Student: The target is a bacterial YkgJ family cysteine cluster protein: MIQMAEALRFECQPGCTECCRQKGWVYLTEEDLKRAAQFLGITAAAFERKYVYRTTNKMRLRVPAASTCHFLFEGGCSIHPAKPTQCRIFPFWPELVDSRREWAKTARYCPGMGKGPLIQIANARLQAEEMRKSYPEMYR

The starting minibinder is: NFFKSDEQLRRGLGAILWRAGLQLSLEQFLRIHEGVKARLARRPARSKREAERNLIEAFREVFRALGYSEEQFRRVARAVRRFFRAQ

A model of the two together, with the target as the first chain:
């Protein structure tokens, strides 16, 4: 009865760092900043000074000279329990969920795509809507 | 001590726990961190090897106290050893 063509498979693989190794910016919400600071046991101001580049309308993680992310460790993301919303929702971003082509391209580097339980497309779209709401300037 | 700050300790614990396959909430992480930190404070390390042993023992005690399984502890112990080899 359920149309299997309207479902996706995904399960993040323990210890995986592949999405952390991709070029690009990790944008932050104010709640992401607060949660990451709480994880690290420092103030939100200290976290911002050390790890954040803020412009008028957006903020993002700074990128270190020798890596794609300050929190990328050999065995995984060092702040995994407090991942920014962008990283937590991945791969269920609107542009990936709504395009089989973009999903397939992303699956080339993300070993969790195509694995694990079937996730109904309606549920994947609920996550994509959370992404839109979290970054309204990026999803006009 | 091997970890120069609480922030460095938290980052190390985060990587170790994720490598061990434990997907934790922030609250679960913070409870583990509190227990591990308290135990490490009682056992100053004078070498990298001693720091590794102290951390494994701290995890053993904390996991027993919080009700994690022996299998989960064994995965964490392996992840600790791997973490220190990469240092």
């Amino acid at each position: 009865m359920i149309q299997m063509a309207e479902a996706l498979r995904f399960e993040c693989q323990p210890g995986c760092t592949e999405c952390c190794r991709q070029k690009g910016w990790v944008y932050l919400t104010e709640e992401d900043l607060k949660r990451a600071a709480q994880f690290l046991g420092i103030t939100a101001a200290a976290f911002e000074r050390k790890y954040v580049y803020r412009t008028t309308n957006k903020m993002r993680l700074r990128v270190p000279a020798a890596s794609t992310c300050h929190f990328l460790f050999e065995g995984g993301c060092s702040i995994h329990p407090a991942k920014p919303t962008q990283c937590r929702i991945f791969p269920f971003w609107p542009e990936l969920v709504d395009s089989r082509r973009e999903w397939a391209k992303t699956a080339r580097y993300c070993p969790g795509m195509g694995k694990g339980p079937l996730i109904q497309i309606a549920n994947a779209r609920l996550q994509a809507e959370e992404m839109r709401k979290s970054y309204p300037e990026m999803y006009r | 001590n091997f970890f120069k700050s609480d922030e460095q300790l938290r980052r190390g614990l985060g990587a170790i726990l994720w490598r061990a396959g434990l997907q934790l909430s922030l609250e679960q992480f913070l409870r583990i961190h509190e227990g591990v930190k308290a135990r490490l404070a009682r056992r100053p390390a004078r070498s990298k090897r001693e720091a590794e042993r102290n951390l494994i023992e701290a995890f053993r005690e904390v996991f027993r106290a919080l009700g994690y399984s022996e299998e989960q502890f064994r995965r964490v112990a392996r992840a600790v050893r791997r973490f220190f080899r990469a240092q």

Every structure and every effect on binding here comes from computation rather than experiment.

The first design swaps the binder's R to V at position 10 and R to M at position 19. What happens?

Tutor: R10 hydrogen-bonds to the backbone of target Q38 and F39 and lies against L40 and G41, while binder R19 touches target G75. The design scores far below the start, which remains the working design. M19 keeps its contact, but V10 only rests on target F39 and L40. The lost hydrogen bonds are a likely cause, though neither swap is isolated.

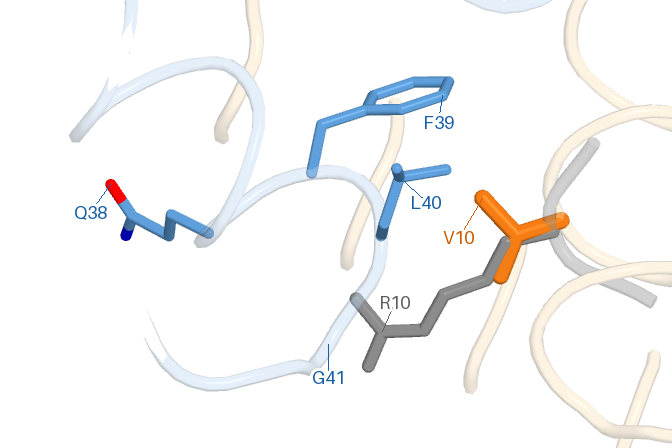
R to V at position 10, with the old side chain gray, the new one orange, and target Q38, F39, L40 and G41 blue. Throughout, dashed lines are the polar contacts of just the one model drawn; the text follows the consensus of the predictions, so the two can differ.

Student: What about R to K at position 10 with S to V at position 25?

Tutor: R10 makes those backbone bonds, and S25, in a loop, grazes target P81. This scores far below the working design. The binder cannot be placed with confidence, so there are no reliable contacts to explain why.

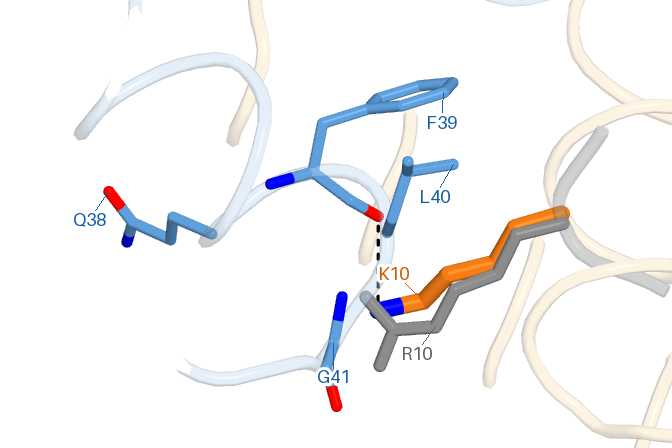
R to K at position 10, with target Q38, F39, L40 and G41.

Student: And F to M at position 29?

Tutor: F29, on the binder's second helix, sits against target F39 and P81. The swap scores far below the working design. M29 reaches both partners, but binder L26 loses target Q38. A flexible chain may fill this spot less well than the ring.

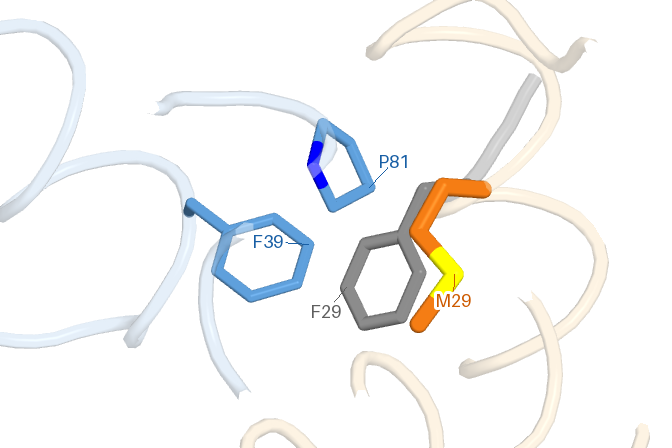
F to M at position 29, with target F39 and P81.

Student: Suppose G to A at position 14 accompanies F to N at position 29?

Tutor: G14, on the first helix, skims target F39, C77 and S78, while binder F29 spans target F39 and P81. The pair scores about level with the working design and is not kept. N29 touches only P81, while A14 settles against F39 and S78. The added methyl may compensate for the missing ring.

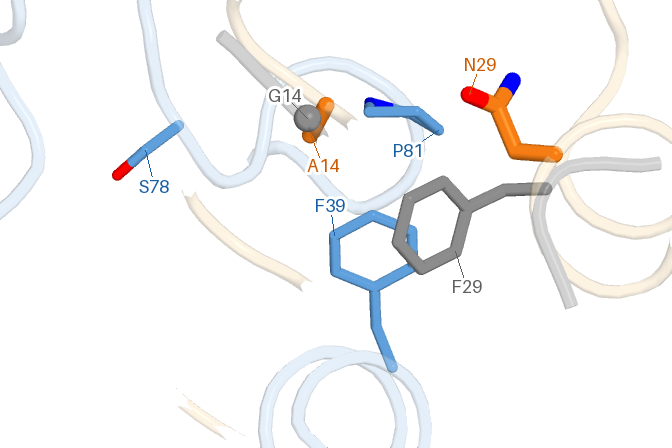
G to A at position 14 and F to N at position 29, with target F39, S78 and P81.

Student: How does L to V at position 24 fare?

Tutor: L24 is a loop residue just within reach of target P81. The score hardly moves, and leucine stays. V24 makes fuller contact with P81, apparently to little effect.

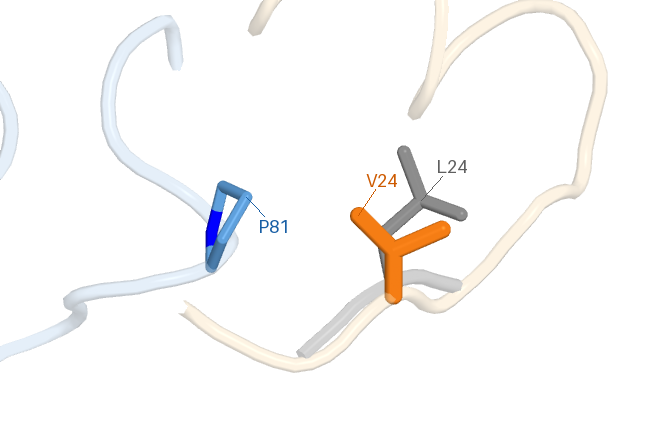
L to V at position 24, with target P81.

Student: What of R to K at position 11 with L to G at position 24?

Tutor: R11, on the first helix, lies across target L40, F71 and F73 and hydrogen-bonds to Y51 and the H70 backbone. Binder L24 brushes target P81. The design scores about the same and is set aside. K11 keeps the nonpolar contacts and the Y51 bond and adds target S78, but loses H70 and sits near the like charge of target K50. G24 still brushes P81. The H70 bond seems dispensable.

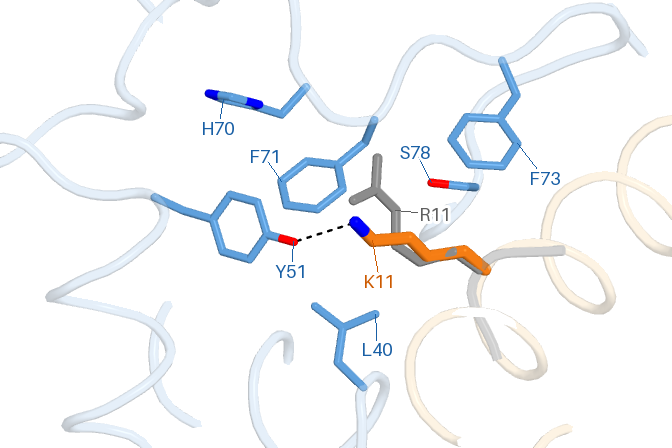
R to K at position 11, with target L40, Y51, H70, F71 and F73.

Student: And G to A at position 12 with R to S at position 19?

Tutor: Both sit on the first helix, G12 grazing target F73 and R19 resting on target G75. This scores far above the working design and replaces it. A12 and S19 make the same contacts as before, so those don't explain it. Alanine may steady the helix, or serine may fit better than bulky arginine, but neither can be credited alone.

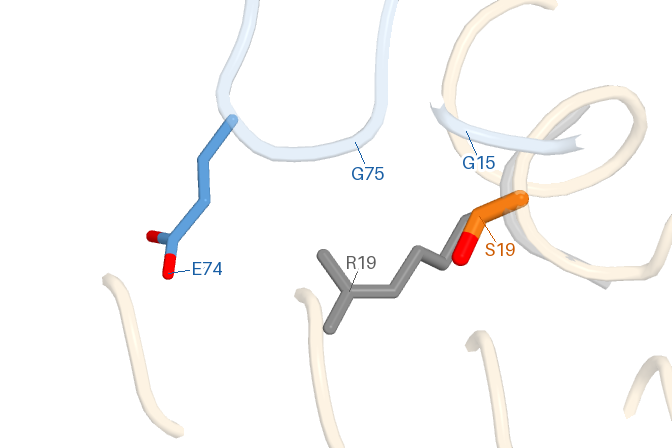
R to S at position 19, with target G15, E74 and G75.

Student: From there, what do A to V at position 12 and F to P at position 29 do?

Tutor: A12 lightly touches target F73, and F29 meets target F39 and P81. The result scores far below the working design. Those contacts persist, so the trouble may be in the binder's helices: proline lacks a backbone hydrogen-bond donor, and valine suits a helix less well than alanine.

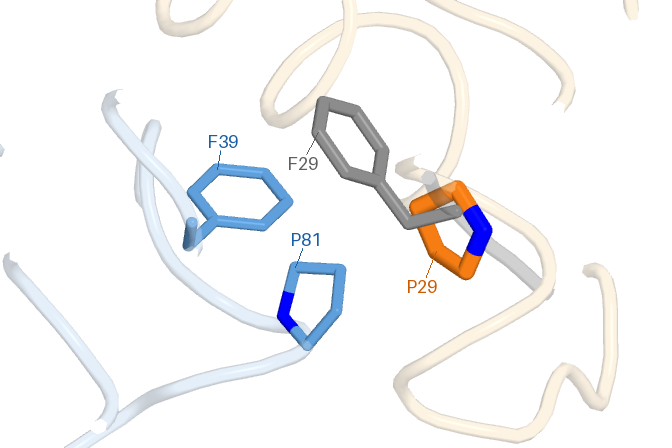
F to P at position 29, with target F39 and P81.

Student: What about E to Q at position 7?

Tutor: E7, on the first helix, touches target L40, forms a salt bridge with K50 and hydrogen-bonds to Y51. The swap scores below the working design. Q7 retains L40 and Y51 but loses the salt bridge. The shapes are so similar that charge probably accounts for the drop, despite contacts gained elsewhere.

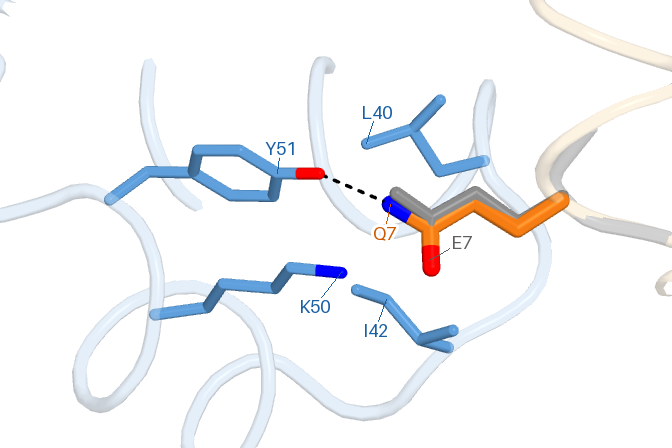
E to Q at position 7, with target L40, I42, K50 and Y51.

Student: And G to P at position 21?

Tutor: G21 lies in a loop, skimming target P14. This scores below the working design. P21 rests more fully on P14, but the loop may need backbone angles that glycine allows and proline cannot adopt.

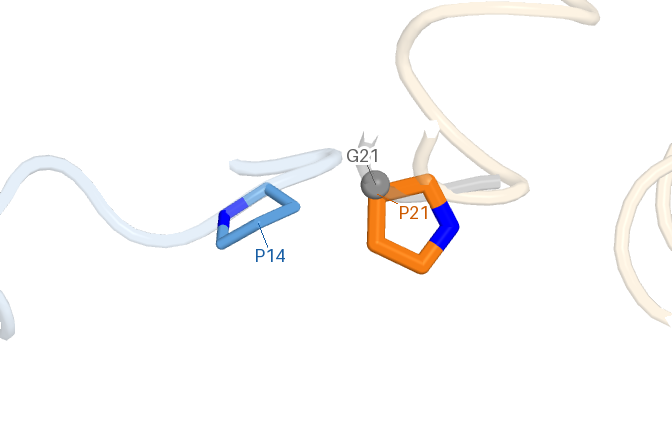
G to P at position 21, with target P14.

Student: How about R to M at position 11?

Tutor: R11 covers target L40, F71 and F73 and bonds to Y51 and the H70 backbone. Methionine scores above the working design and is carried forward. M11 gives up both hydrogen bonds and nestles against target L40, F71 and S78. This largely nonpolar patch probably prefers being covered without having to bury a charge.

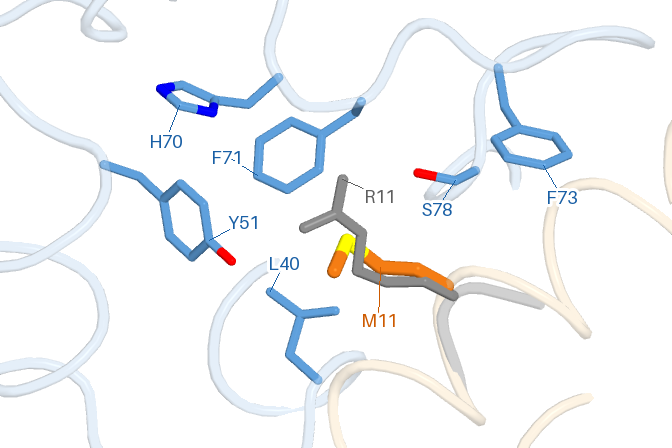
R to M at position 11, with target L40, Y51, H70, F71, F73 and S78.

Student: What does E to F at position 7 do?

Tutor: E7 has its contact with target L40 and its polar links to K50 and Y51. The design scores far below the working one. F7 lies against target L40, I42 and Y51 but makes neither link. Glutamine loses one link and costs less, which suggests both matter.

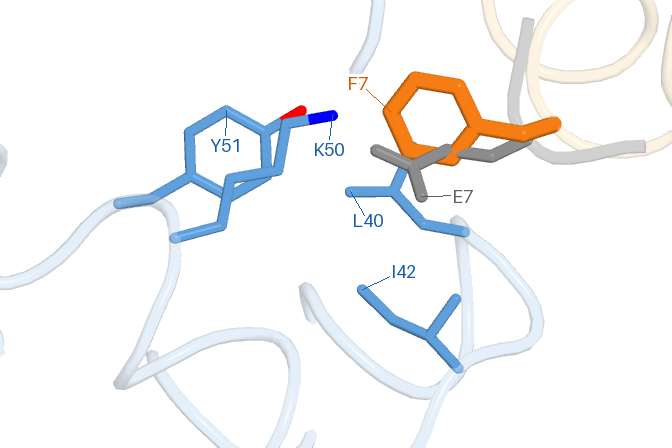
E to F at position 7, with target L40, I42, K50 and Y51.

Student: And M to Q at position 11 with F to L at position 29?

Tutor: M11 touches target L40, F71 and S78, and binder F29 touches target F39 and P81. Together the swaps score far below the working design. All those contacts survive, and Q11 adds target F73 and a hydrogen bond to S78. A polar amide on a greasy patch, the missing ring, or both could be responsible.

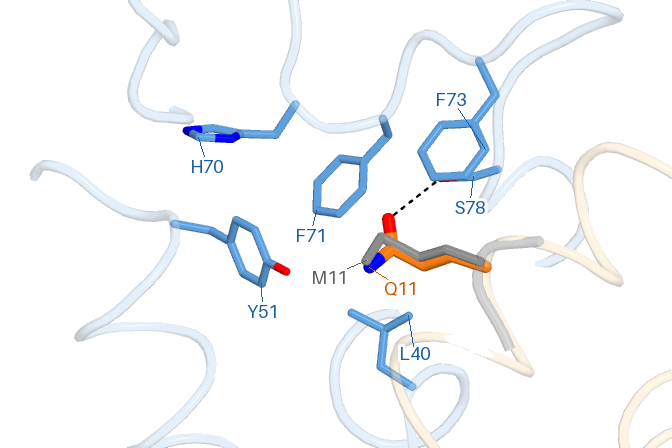
M to Q at position 11, with target L40, F71, F73 and S78.

Student: What happens with G to V at position 14?

Tutor: G14 only skims target F39, C77 and S78. Valine scores far below the working design. V14 presses on target F73 and S78, while binder E7 loses target L40, K50 and Y51. The branched side chain probably shifts the helix in a way the smaller alanine does not.

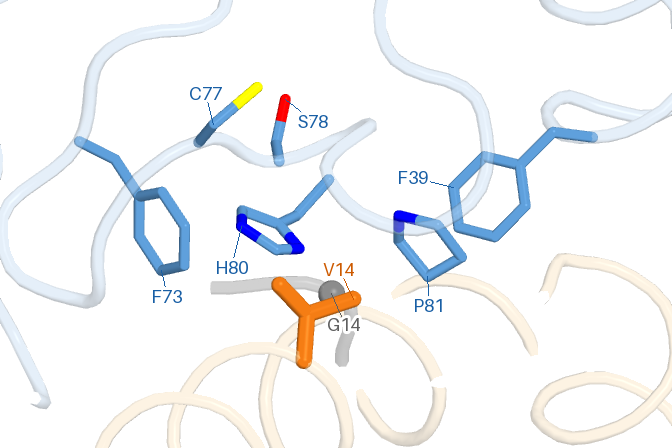
G to V at position 14, with target F39, F73, C77 and S78.

Student: What about E to R at position 34 with A to Y at position 51?

Tutor: Binder E34 and A51, on the second and third helices, have no consistent contact with the target. The pair scores above the working design, and both swaps are kept. Neither new residue makes steady contact either, so the interface offers no explanation. An effect on the binder's fold or overall charge is possible.

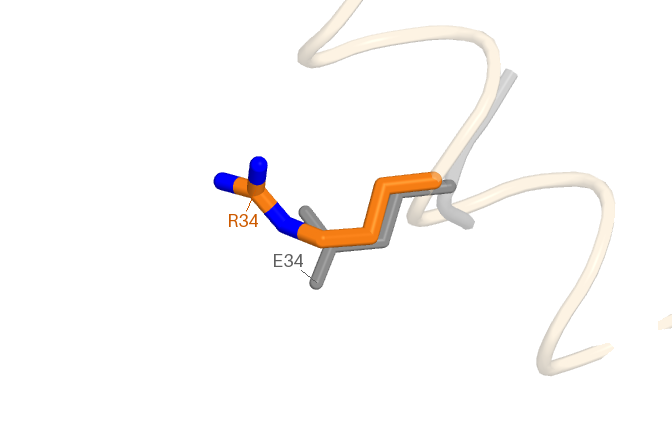
E to R at position 34, with no target residue near enough to draw.

Student: And L to I at position 26 with F to E at position 29?

Tutor: L26, on the second helix, leans on target Q38 and F39, and binder F29 on target F39 and P81. This scores below the working design. I26 touches target R35, F39, P81 and A82, and E29 keeps the ring's partners, while binder R10 stops packing against F39. A carboxylate on that nonpolar surface may be costly.

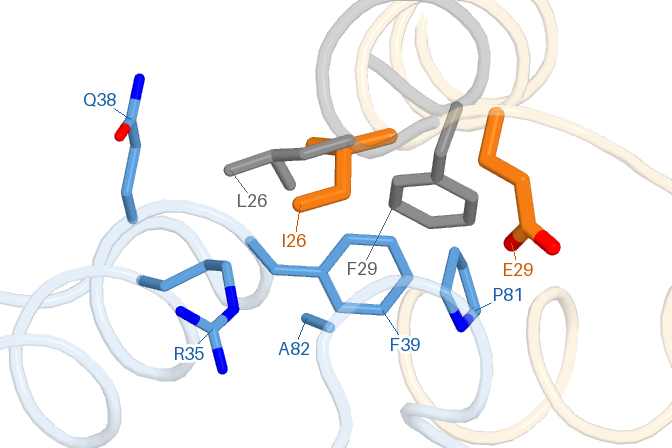
L to I at position 26 and F to E at position 29, with target R35, Q38, F39, P81 and A82.

Student: How does L to F at position 9 fare?

Tutor: L9, on the first helix, makes no lasting contact with the target. The swap scores about level with the working design and is not adopted. F9 makes none either, which likely explains the indifference.

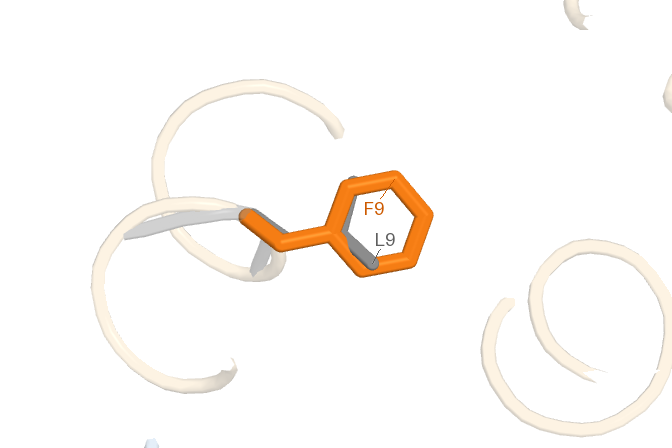
L to F at position 9, with no target residue near enough to draw.

Student: What of Q to V at position 23 with L to I at position 26?

Tutor: Q23, in a loop, brushes target H80, and L26 rests on target Q38 and F39. The score is about unchanged, so the working design stands. V23 has no regular target contact, and I26 meets target R35, Q38, P81 and A82. Isoleucine seems tolerated, pointing to E29 as the likelier problem in the earlier pairing.

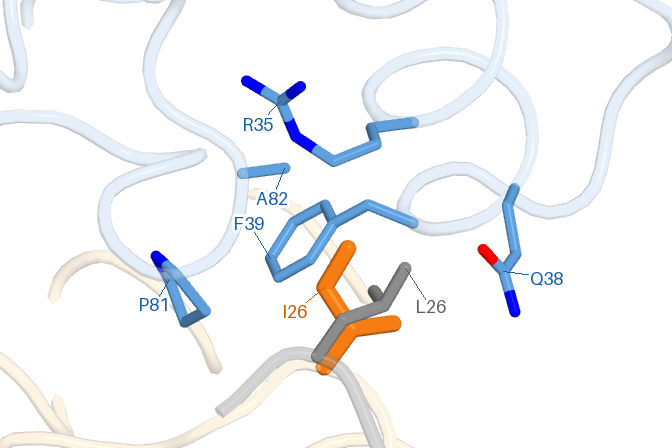
L to I at position 26, with target R35, Q38, F39, P81 and A82.

Student: Which design is best overall?

Tutor: It carries R to M at position 11, G to A at position 12, R to S at position 19, E to R at position 34 and A to Y at position 51. It scores far above the start, with a confidently predicted interface.

Its sequence is: NFFKSDEQLRMALGAILWSAGLQLSLEQFLRIHRGVKARLARRPARSKREYERNLIEAFREVFRALGYSEEQFRRVARAVRRFFRAQ

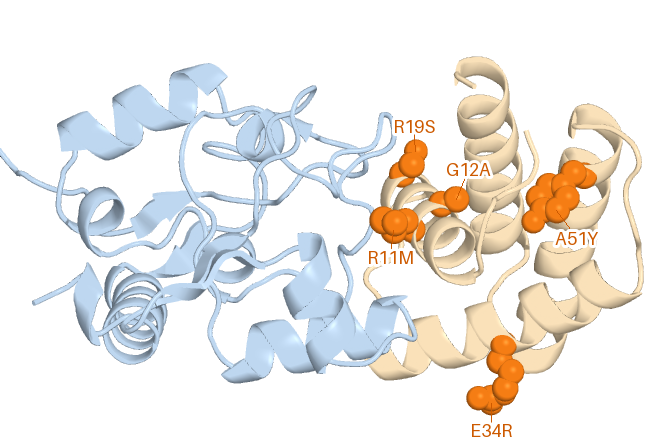
The final complex, with the target pale blue, the binder pale orange and side chains that differ from the start as orange spheres.

Student: So what does this target want from a binder?

Tutor: The predictions favor a first helix that combines polar anchors with nonpolar packing. Position 7 wants glutamate for target K50 and Y51, and position 10 appears to want arginine for the backbone of target Q38 and F39. Position 11 does best with methionine, which in the final model covers target L40, F71, F73 and S78.

Binder W18 lies on the target's C12 to G15 loop, G76 and H80, while binder A15 and F83 meet target F73, though no swap tests these three. On the second helix, the predictions favor leucine or isoleucine at 26 and phenylalanine at 29, against target F39 and P81. Replacing that ring breaks even only with asparagine alongside A14.

Binder A12 with S19, and R34 with Y51, are favored as pairs, for reasons the contacts leave open. The predictions argue against removing the polar anchors, putting valine at 14, or placing proline at 21 and probably 29. Extra contacts alone do not promise stronger predicted binding.